# Mutating a minibinder against Pneumocystis Ten1

The target is the CST complex subunit Ten1 from Pneumocystis.

Target sequence: MQEDVIRGPIASNIALLSDIYSDVSLFCGKKVRLLGCVSDYDPVSSRALIFHSTYAIEVDVSFLLSNLRFDIGDWVFVIGIIEQVSINMSWKRFSLSKRMCIIEGYILKAILFWSAGNIDVDKYERVVRKRLEN

Starting minibinder: HLSPKEREDLKEFIELAKEFLKLVPRGKLNVAASPAMRAYMSQPEGQVSEETLEAAIKYISQLFSLEELRDIVGNVLEQLANQ

The predicted pose of the binder on its target:
């Protein structure tokens, strides 16, 4: 434990969904931490959809403990690995929206997933944007 | 065999991991399906045994670097302050 704690895993790449959408292949295989609103969930496939502004990504929640603890409409943080997939789910509720940009051909494999509470989303975005600019 | 800096880093990590686990309600926390985290999630808050907490901290150590946990814990605290 001690050596693992000190020499632990590589830090996640803090990211906005808009940046991932712009060039998702650059994030493939990388651990990311992102903020989004839970827009849909399919318990049969163990897939959720998270959304921020007009951008969304499919989240594979199959490796998390069962009895998932969120509600539709919750803002959440997700840490996971972006992986390529041959086919994404068809998101019936989300696909009826004319303004949505769903990331195709990729999925976020969730490792950790928790409530962001009543986060100030605009402030979070400004802070993250500043960090990414240096 | 740890250096003084490594001892300080380990102490900081443990305290940040405990703070993360206290500040995020279990009803809104989703973790990997592992024996450590099954045990942690099954014990009532405030009644988690020392052994169970240590195993949960070890799990956290496999997910986050110290720098990342500093970032995450600071972010969680800011969110709570905005409620």
């Amino acid at each position: 434990m001690q050596e693992d704690v000190i020499r632990g895993p590589i830090a996640s790449n803090i990211a906005l969904l808009s940046d991932i959408y712009s060039d998702v292949s650059l994030f493939c295989g990388k651990k990311v931490r992102l903020l989004g609103c839970v827009s849909d969930y399919d318990p049969v496939s163990s897939r959720a959809l998270i959304f921020h502004s007009t951008y969304a990504i499919e989240v594979d929640v199959s490796f998390l403990l069962s009895n998932l603890r969120f509600d539709i409409g919750d803002w959440v943080f997700v840490i996971g690995i972006i992986e390529q997939v041959s086919i994404n789910m068809s998101w019936k509720r989300f696909s009826l929206s004319k303004r949505m940009c769903i990331i195709e051909g990729y999925i976020l494999k969730a490792i950790l997933f928790w409530s962001a509470g009543n986060i100030d989303v605009d402030k979070y975005e400004r802070v993250v944007r500043k960090r990414l600019e240096n | 065999h740890l250096s003084p800096k490594e001892r300080e880093d380990l102490k900081e990590f443990i305290e940040l991991a405990k703070e993360f686990l206290k500040l995020v309600p279990r009803g809104k926390l989703n973790v990997a399906a592992s024996p450590a985290m099954r045990a942690y999630m099954s014990q009532p808050e405030g009644q988690v045994s020392e052994e169970t907490l240590e195993a949960a901290i070890k799990y956290i150590s496999q997910l986050f670097s110290l720098e990342e946990l500093r970032d995450i814990v600071g972010n969680v605290l800011e969110q709570l302050a905005n409620q």

All structures and binding outcomes here are computed predictions, not laboratory measurements.

1. R7K/A33G/Q79K is a much poorer predicted binder than the starting design. In the binder's interface loop, G33 keeps the backbone hydrogen bond to target F63 but lacks the methyl group that rested on target L65. In helix 4, K79 loses contact with target I119, while position 7 has no steady contact either way. Lost packing and a floppier loop are plausible causes.

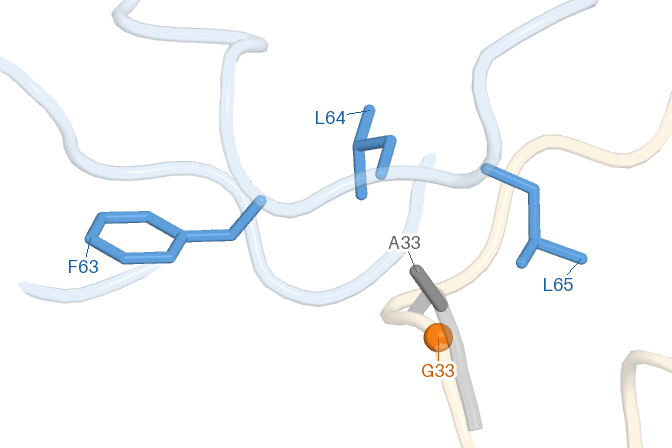
A33G beside target F63, L64 and L65, with the old side chain gray, the new one orange and target residues blue. Here and below, any dashes link polar atoms that lie close in one sampled model; the text goes by what most predictions agree on, which may be fewer bonds.

2. D9E/N30Y/A32P ranks lower than the start. The binder's loop residue N30 donates or accepts hydrogen bonds with the backbone of target R69 and F113. Tyrosine still nestles against target L68 and F113 but keeps only the backbone-to-backbone bond with F113, suggesting that the small amide matters. Binder P32 only grazes the target, as alanine did, and E9 makes no steady contact.

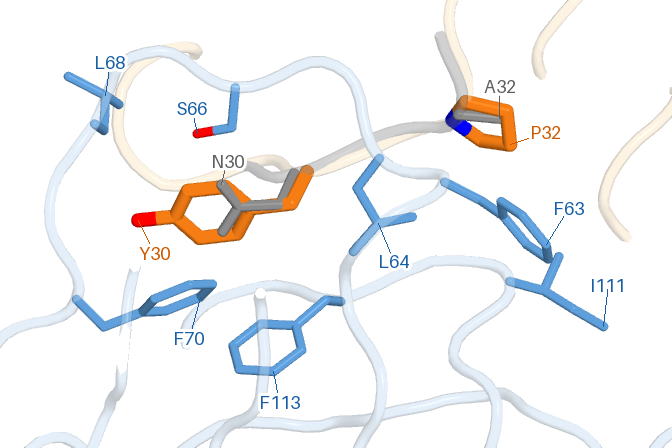
N30Y and A32P with target F63, L68, F70, I111 and F113.

3. V24I/A33G is predicted to impair binding severely. In helix 1, isoleucine meets target W114 just as valine did, whereas G33 again gives up target L65. That makes glycine the likelier culprit, although the two mutations are not separated.

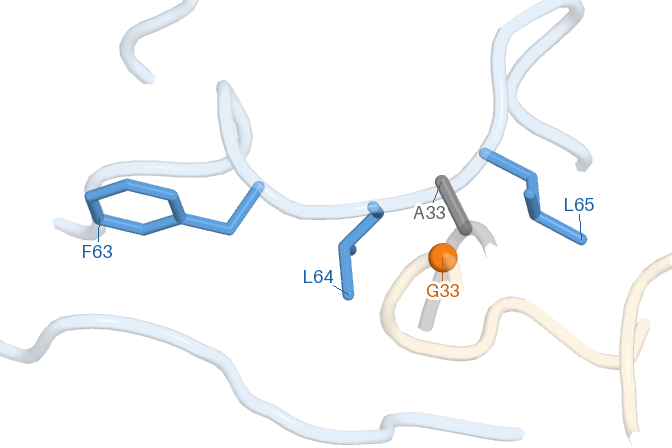
A33G next to target F63, L64 and L65.

4. F20D/Q62F/F64Y is computed to be highly unfavorable. In the starting binder, F20 in helix 1 covers target L112 and W114, loop residue F64 covers target I79 and L112, and Q62 just brushes target P9. The variant cannot be placed reliably, so its contacts are unknown, but burying aspartate against this hydrophobic patch is probably costly.

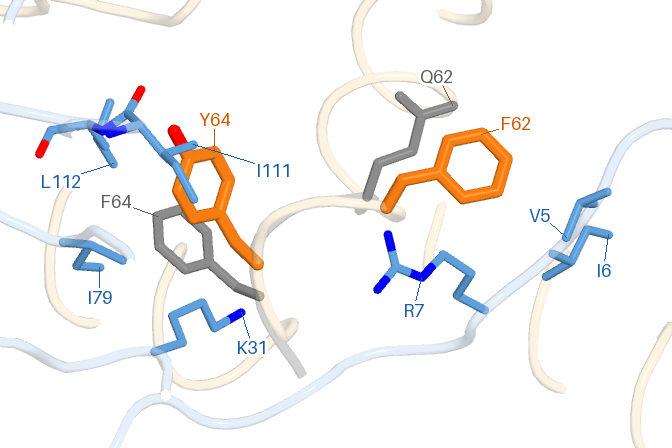
F64Y and Q62F with target V5, I6, I79, I111 and L112.

5. Y59I/E68K ranks far below the start. The binder's E68, in helix 4, lies against target A11 and hydrogen bonds to both the backbone and side chain of target S12, while Y59 in helix 3 hardly reaches target I111. No dependable binding mode emerges. Lysine reverses the charge and cannot accept those hydrogen bonds, which may explain the drop.

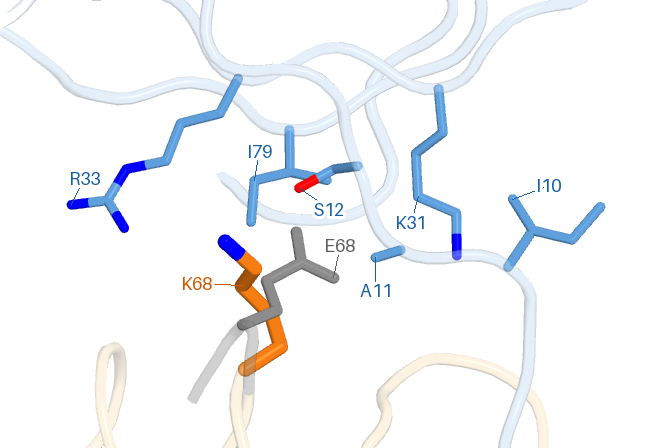
E68K with target A11, S12, K31 and R33.

6. F20Y/M37L/E68I is predicted to be very damaging, and the model cannot settle on a complex. Isoleucine has no polar group to offer target S12, and tyrosine adds a hydroxyl to a ring that sat on target L112 and W114. Either could matter more than the change at binder M37, a helix 2 residue that only skimmed target L65.

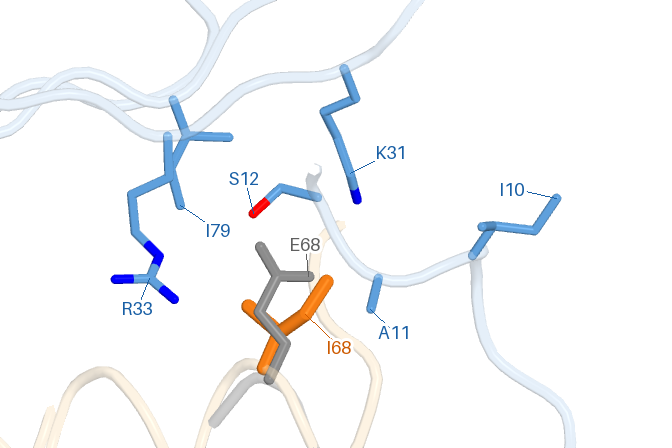
E68I laid onto the starting design's pose, with target A11, S12, K31 and R33.

7. A32G/E54W/E68Y is a far poorer predicted binder, with no trustworthy placement on the target. Binder A32 and E54 had only glancing contacts, so suspicion falls on swapping the carboxylate at target S12 for a bulky ring. Glycine may also loosen the loop.

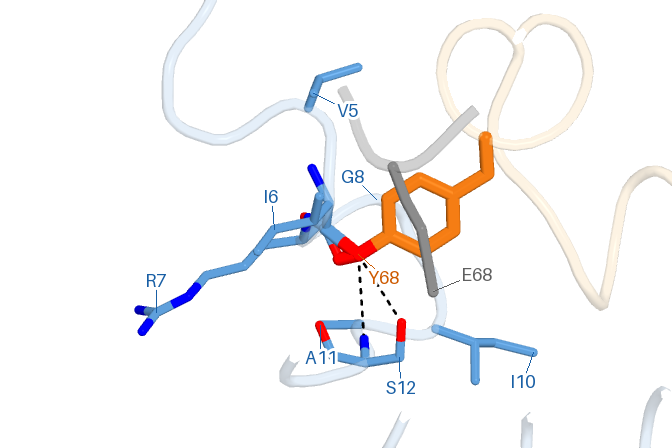
E68Y with target I6, I10, A11 and S12.

8. R38K/E68D is computed to be unfavorable. Both mutations preserve charge: K38 in helix 2 still leans on target L65, and D68 still hydrogen bonds to target S12. However, the shorter aspartate no longer packs against S12, and binder M41 loses target L65 and R69. Side-chain reach may count as well as charge.

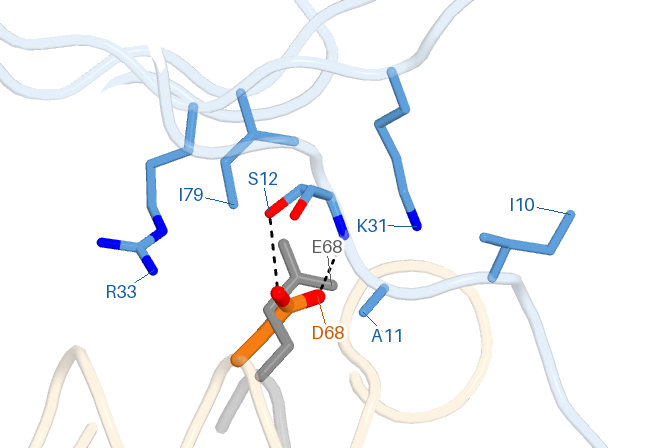
E68D beside target A11, S12, K31 and R33.

9. V31N/E68P/Q83T is predicted to impair binding greatly, and its bound position is uncertain. Asparagine puts a polar group where the binder's V31 sat against target L65 and L112. Proline removes the carboxylate that held target S12 and may distort helix 4. The binder's terminal Q83 had scarcely any contact to lose.

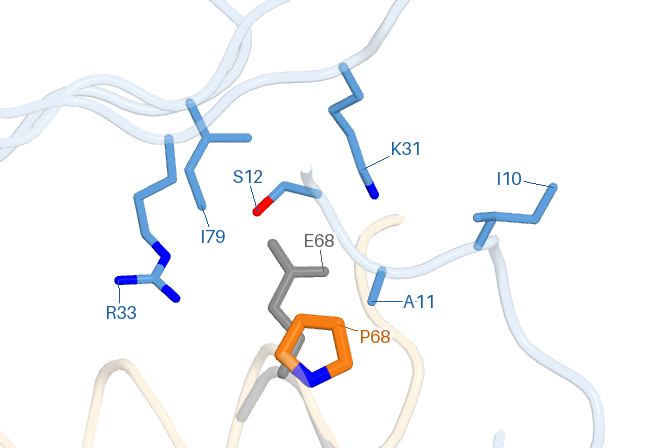
E68P overlaid on the starting design's pose, near target A11, S12 and K31.

10. F13N/A33L/E68Q ranks lower than the start, which remains the current lead. In helix 1, N13 loses the hydrophobic contact with target V5. Q68 touches target S12 without hydrogen bonding to it, while L33 preserves alanine's contacts with target F63 and L65. The losses at binder positions 13 and 68 seem the likelier causes.

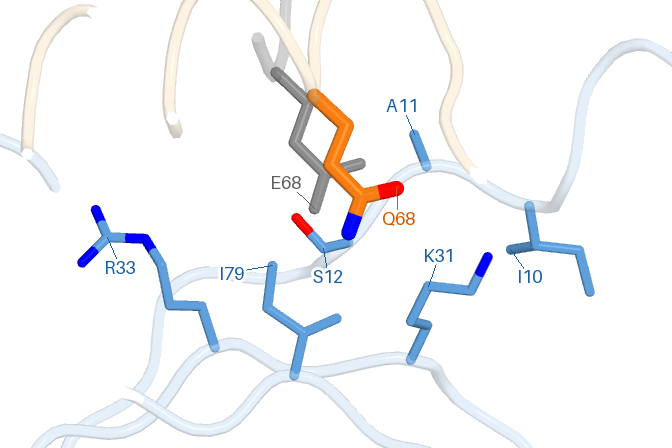
E68Q with target A11, S12, K31 and R33.

11. L29D/S61H/F64L is computed to be strongly unfavorable, and the binder shifts. Its H61, in helix 3, gains a hydrogen bond to the backbone of target I6, but L64 loses phenylalanine's packing against target I79 and L112. In the loop, D29 drops even leucine's faint contacts. A new polar bond apparently cannot replace this hydrophobic coverage.

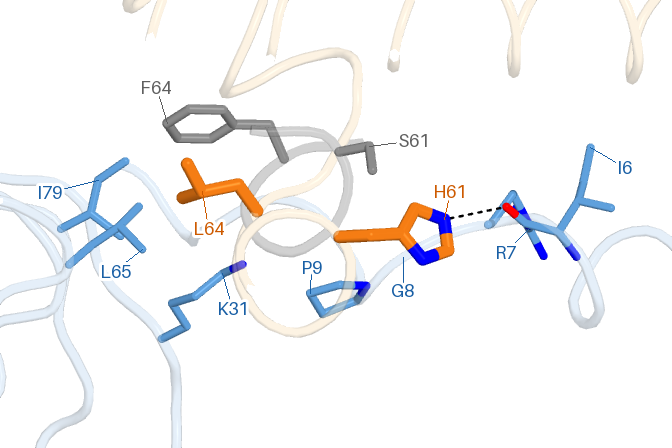
S61H and F64L with target I6, G8, P9 and I79.

12. E6P/L63F/I72E is a much poorer predicted binder. In helix 4, E72 gains a salt bridge to target R33 and a hydrogen bond to target W114, both of which isoleucine simply lay against. Meanwhile, binder P6 loses target I6, and binder F63 keeps target I111 but loses the backbone bond to target K31. Those losses, helix strain from proline or the cost of partly burying a charge could outweigh the gains.

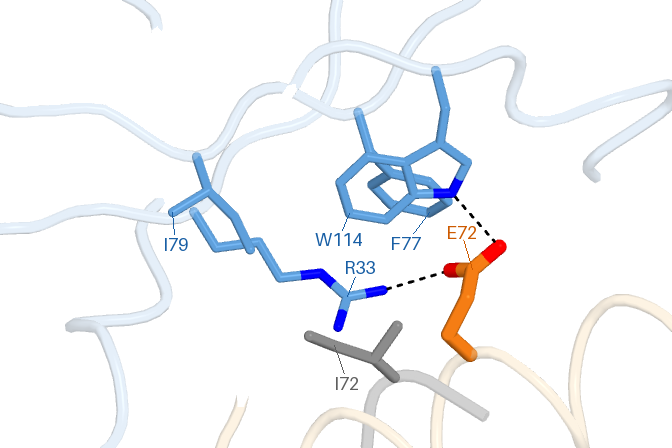
I72E among target R33, F77, I79 and W114.

13. F20E/Q62R/E68D is predicted to be severely damaging. Binder E20 abandons target L112 and W114, the binder moves, and its V24 also leaves W114. D68 keeps the hydrogen bonds to target S12, and R62 stays peripheral. Since the E68D variant in round 8 suffers less, losing the ring at position 20 probably adds to the harm.

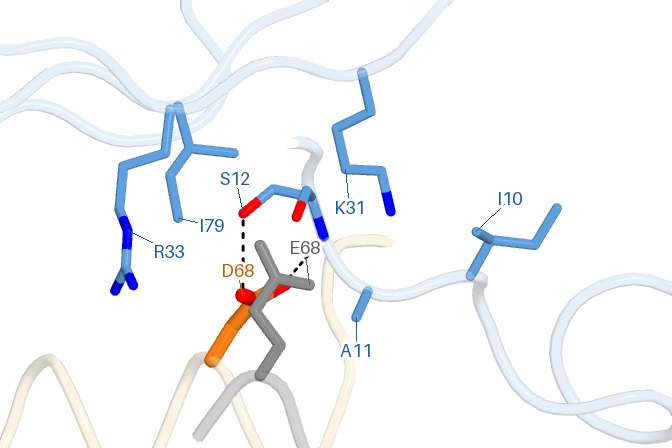
E68D near target S12, R33 and I79.

14. F13Y/A32P is predicted to improve binding and becomes the current lead. Y13 contacts target I6 in place of V5, and P32 settles against target I111, which alanine only grazed. Proline may also stiffen the loop in a useful shape. It does not make that close contact alongside N30Y in round 2, so any benefit may depend on context, and neither mutation can take sole credit.

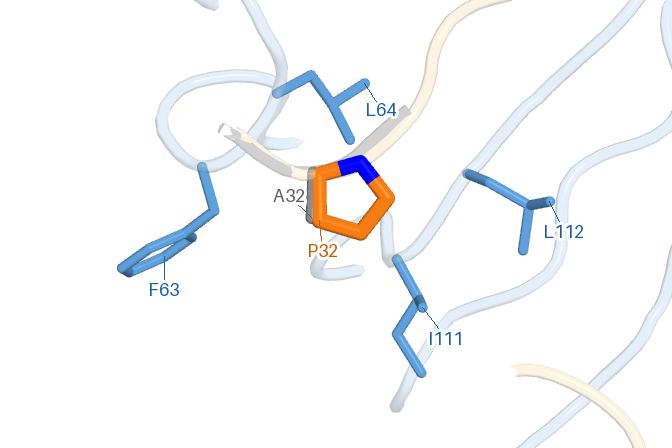
A32P beside target F63, L64, I111 and L112.

15. V24I/L29I/N30Y, added to the F13Y/A32P design, ranks far lower than that lead. The binder repositions, with I29 gaining target L112 while I24 and F20 lose target W114. Y30 again forfeits the hydrogen bond to the backbone of target R69, supporting the idea that asparagine helps anchor the loop.

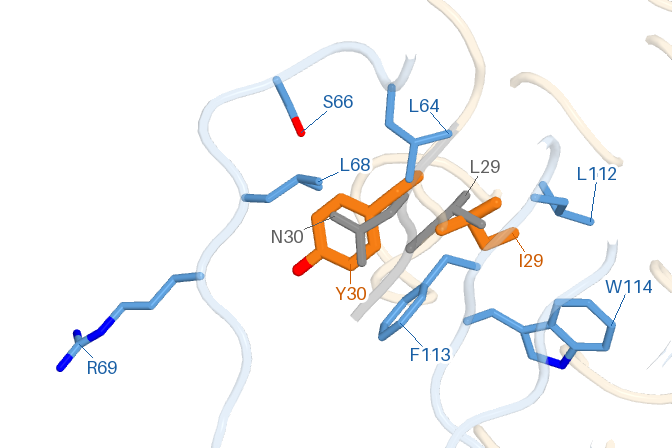
N30Y and L29I with target L68, R69, L112, F113 and W114.

16. M37I/T52V/Q79K is a better predicted binder, and all three mutations join the current lead. Their own contacts do not explain why: I37 only skims target L65, V52 in helix 3 has no steady partner, and K79 loses target I119. The binder shifts, bringing L10 and Y13 onto target V5 and moving F20 from target W114 to L112, so the benefit may be indirect. Q79K now looks a less likely cause of the drop in round 1.

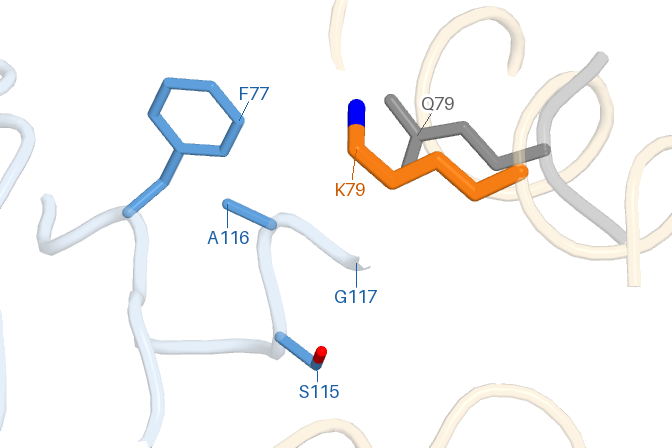
Q79K near target S115, A116 and G117, with the old binder laid onto the new pose.

17. F20A/F64H/E68D is computed to be far less favorable than the current lead. A20 no longer reaches target L112, and the more polar H64 keeps target I111 and L112 but loses I79. D68 holds target S12 yet lacks the salt bridge to target K31 that glutamate makes in the lead. All three losses may contribute.

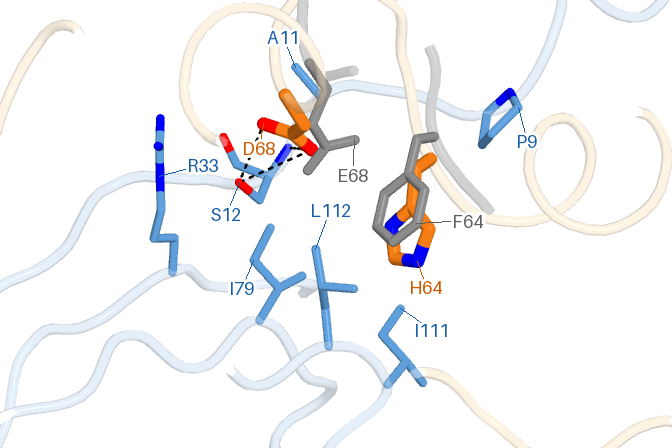
E68D and F64H with target S12, I79, I111 and L112.

18. A33G/E68D is predicted to impair binding sharply. As the binder shifts, G33 loses its backbone bond to target F63 and most of its contact with target L65. D68 trades the salt bridge with target K31 for one with R33 and leaves target A11. Even small truncations appear costly when combined at these sites.

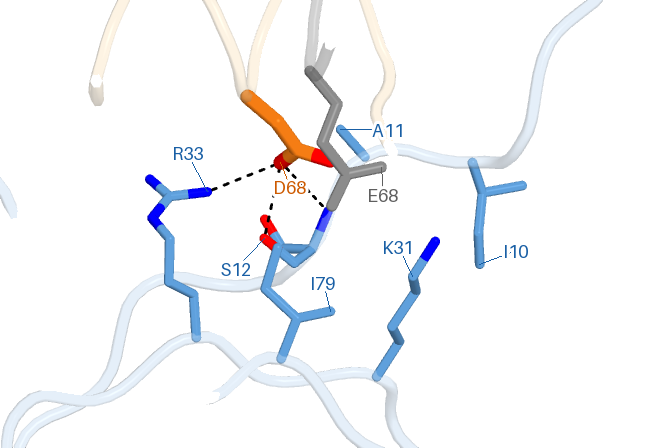
E68D with target A11, S12, K31 and R33.

The best design overall comes from round 16. It carries F13Y/A32P/M37I/T52V/Q79K and is a far better predicted binder than the start, with a confidently modelled interface.

Final sequence: HLSPKEREDLKEYIELAKEFLKLVPRGKLNVPASPAIRAYMSQPEGQVSEEVLEAAIKYISQLFSLEELRDIVGNVLEKLANQ

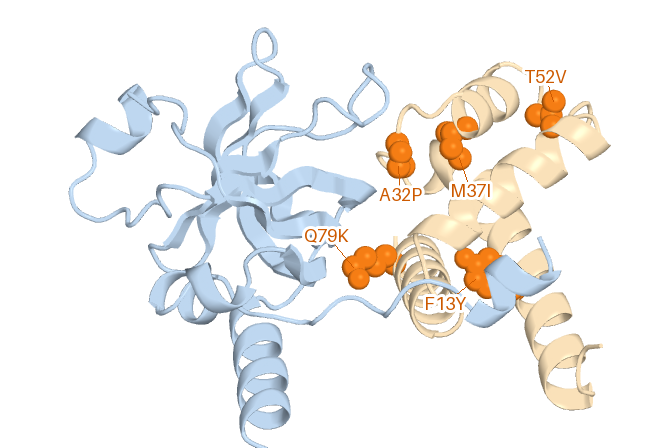
The final complex, with the target pale blue, the binder pale orange and side chains that differ from the start as orange spheres.

The predictions favor a binder whose loop at positions 30 to 33 pairs with the backbone of target F63, L65 and F113. That loop does best with a hydrogen-bonding asparagine at 30, a hydrophobic valine at 31, proline at 32 against target I111, and a side chain at 33, even just alanine's, to meet target L65.

They also favor hydrophobic cover for target I79, I111, L112 and W114, supplied by the binder's aromatic F20 and F64 and aliphatic L63 and I72, plus an aromatic residue at 13 beside target V5 and I6. At binder position 68, glutamate appears to have the charge and reach to engage both target S12 and K31, and every variant replacing it ranks lower.

The changes to avoid are glycine at 33, tyrosine at 30, charged or small residues in the hydrophobic patch, and even aspartate or glutamine at 68. Because the mutations always come in groups, each of these preferences is an inference from the combined results.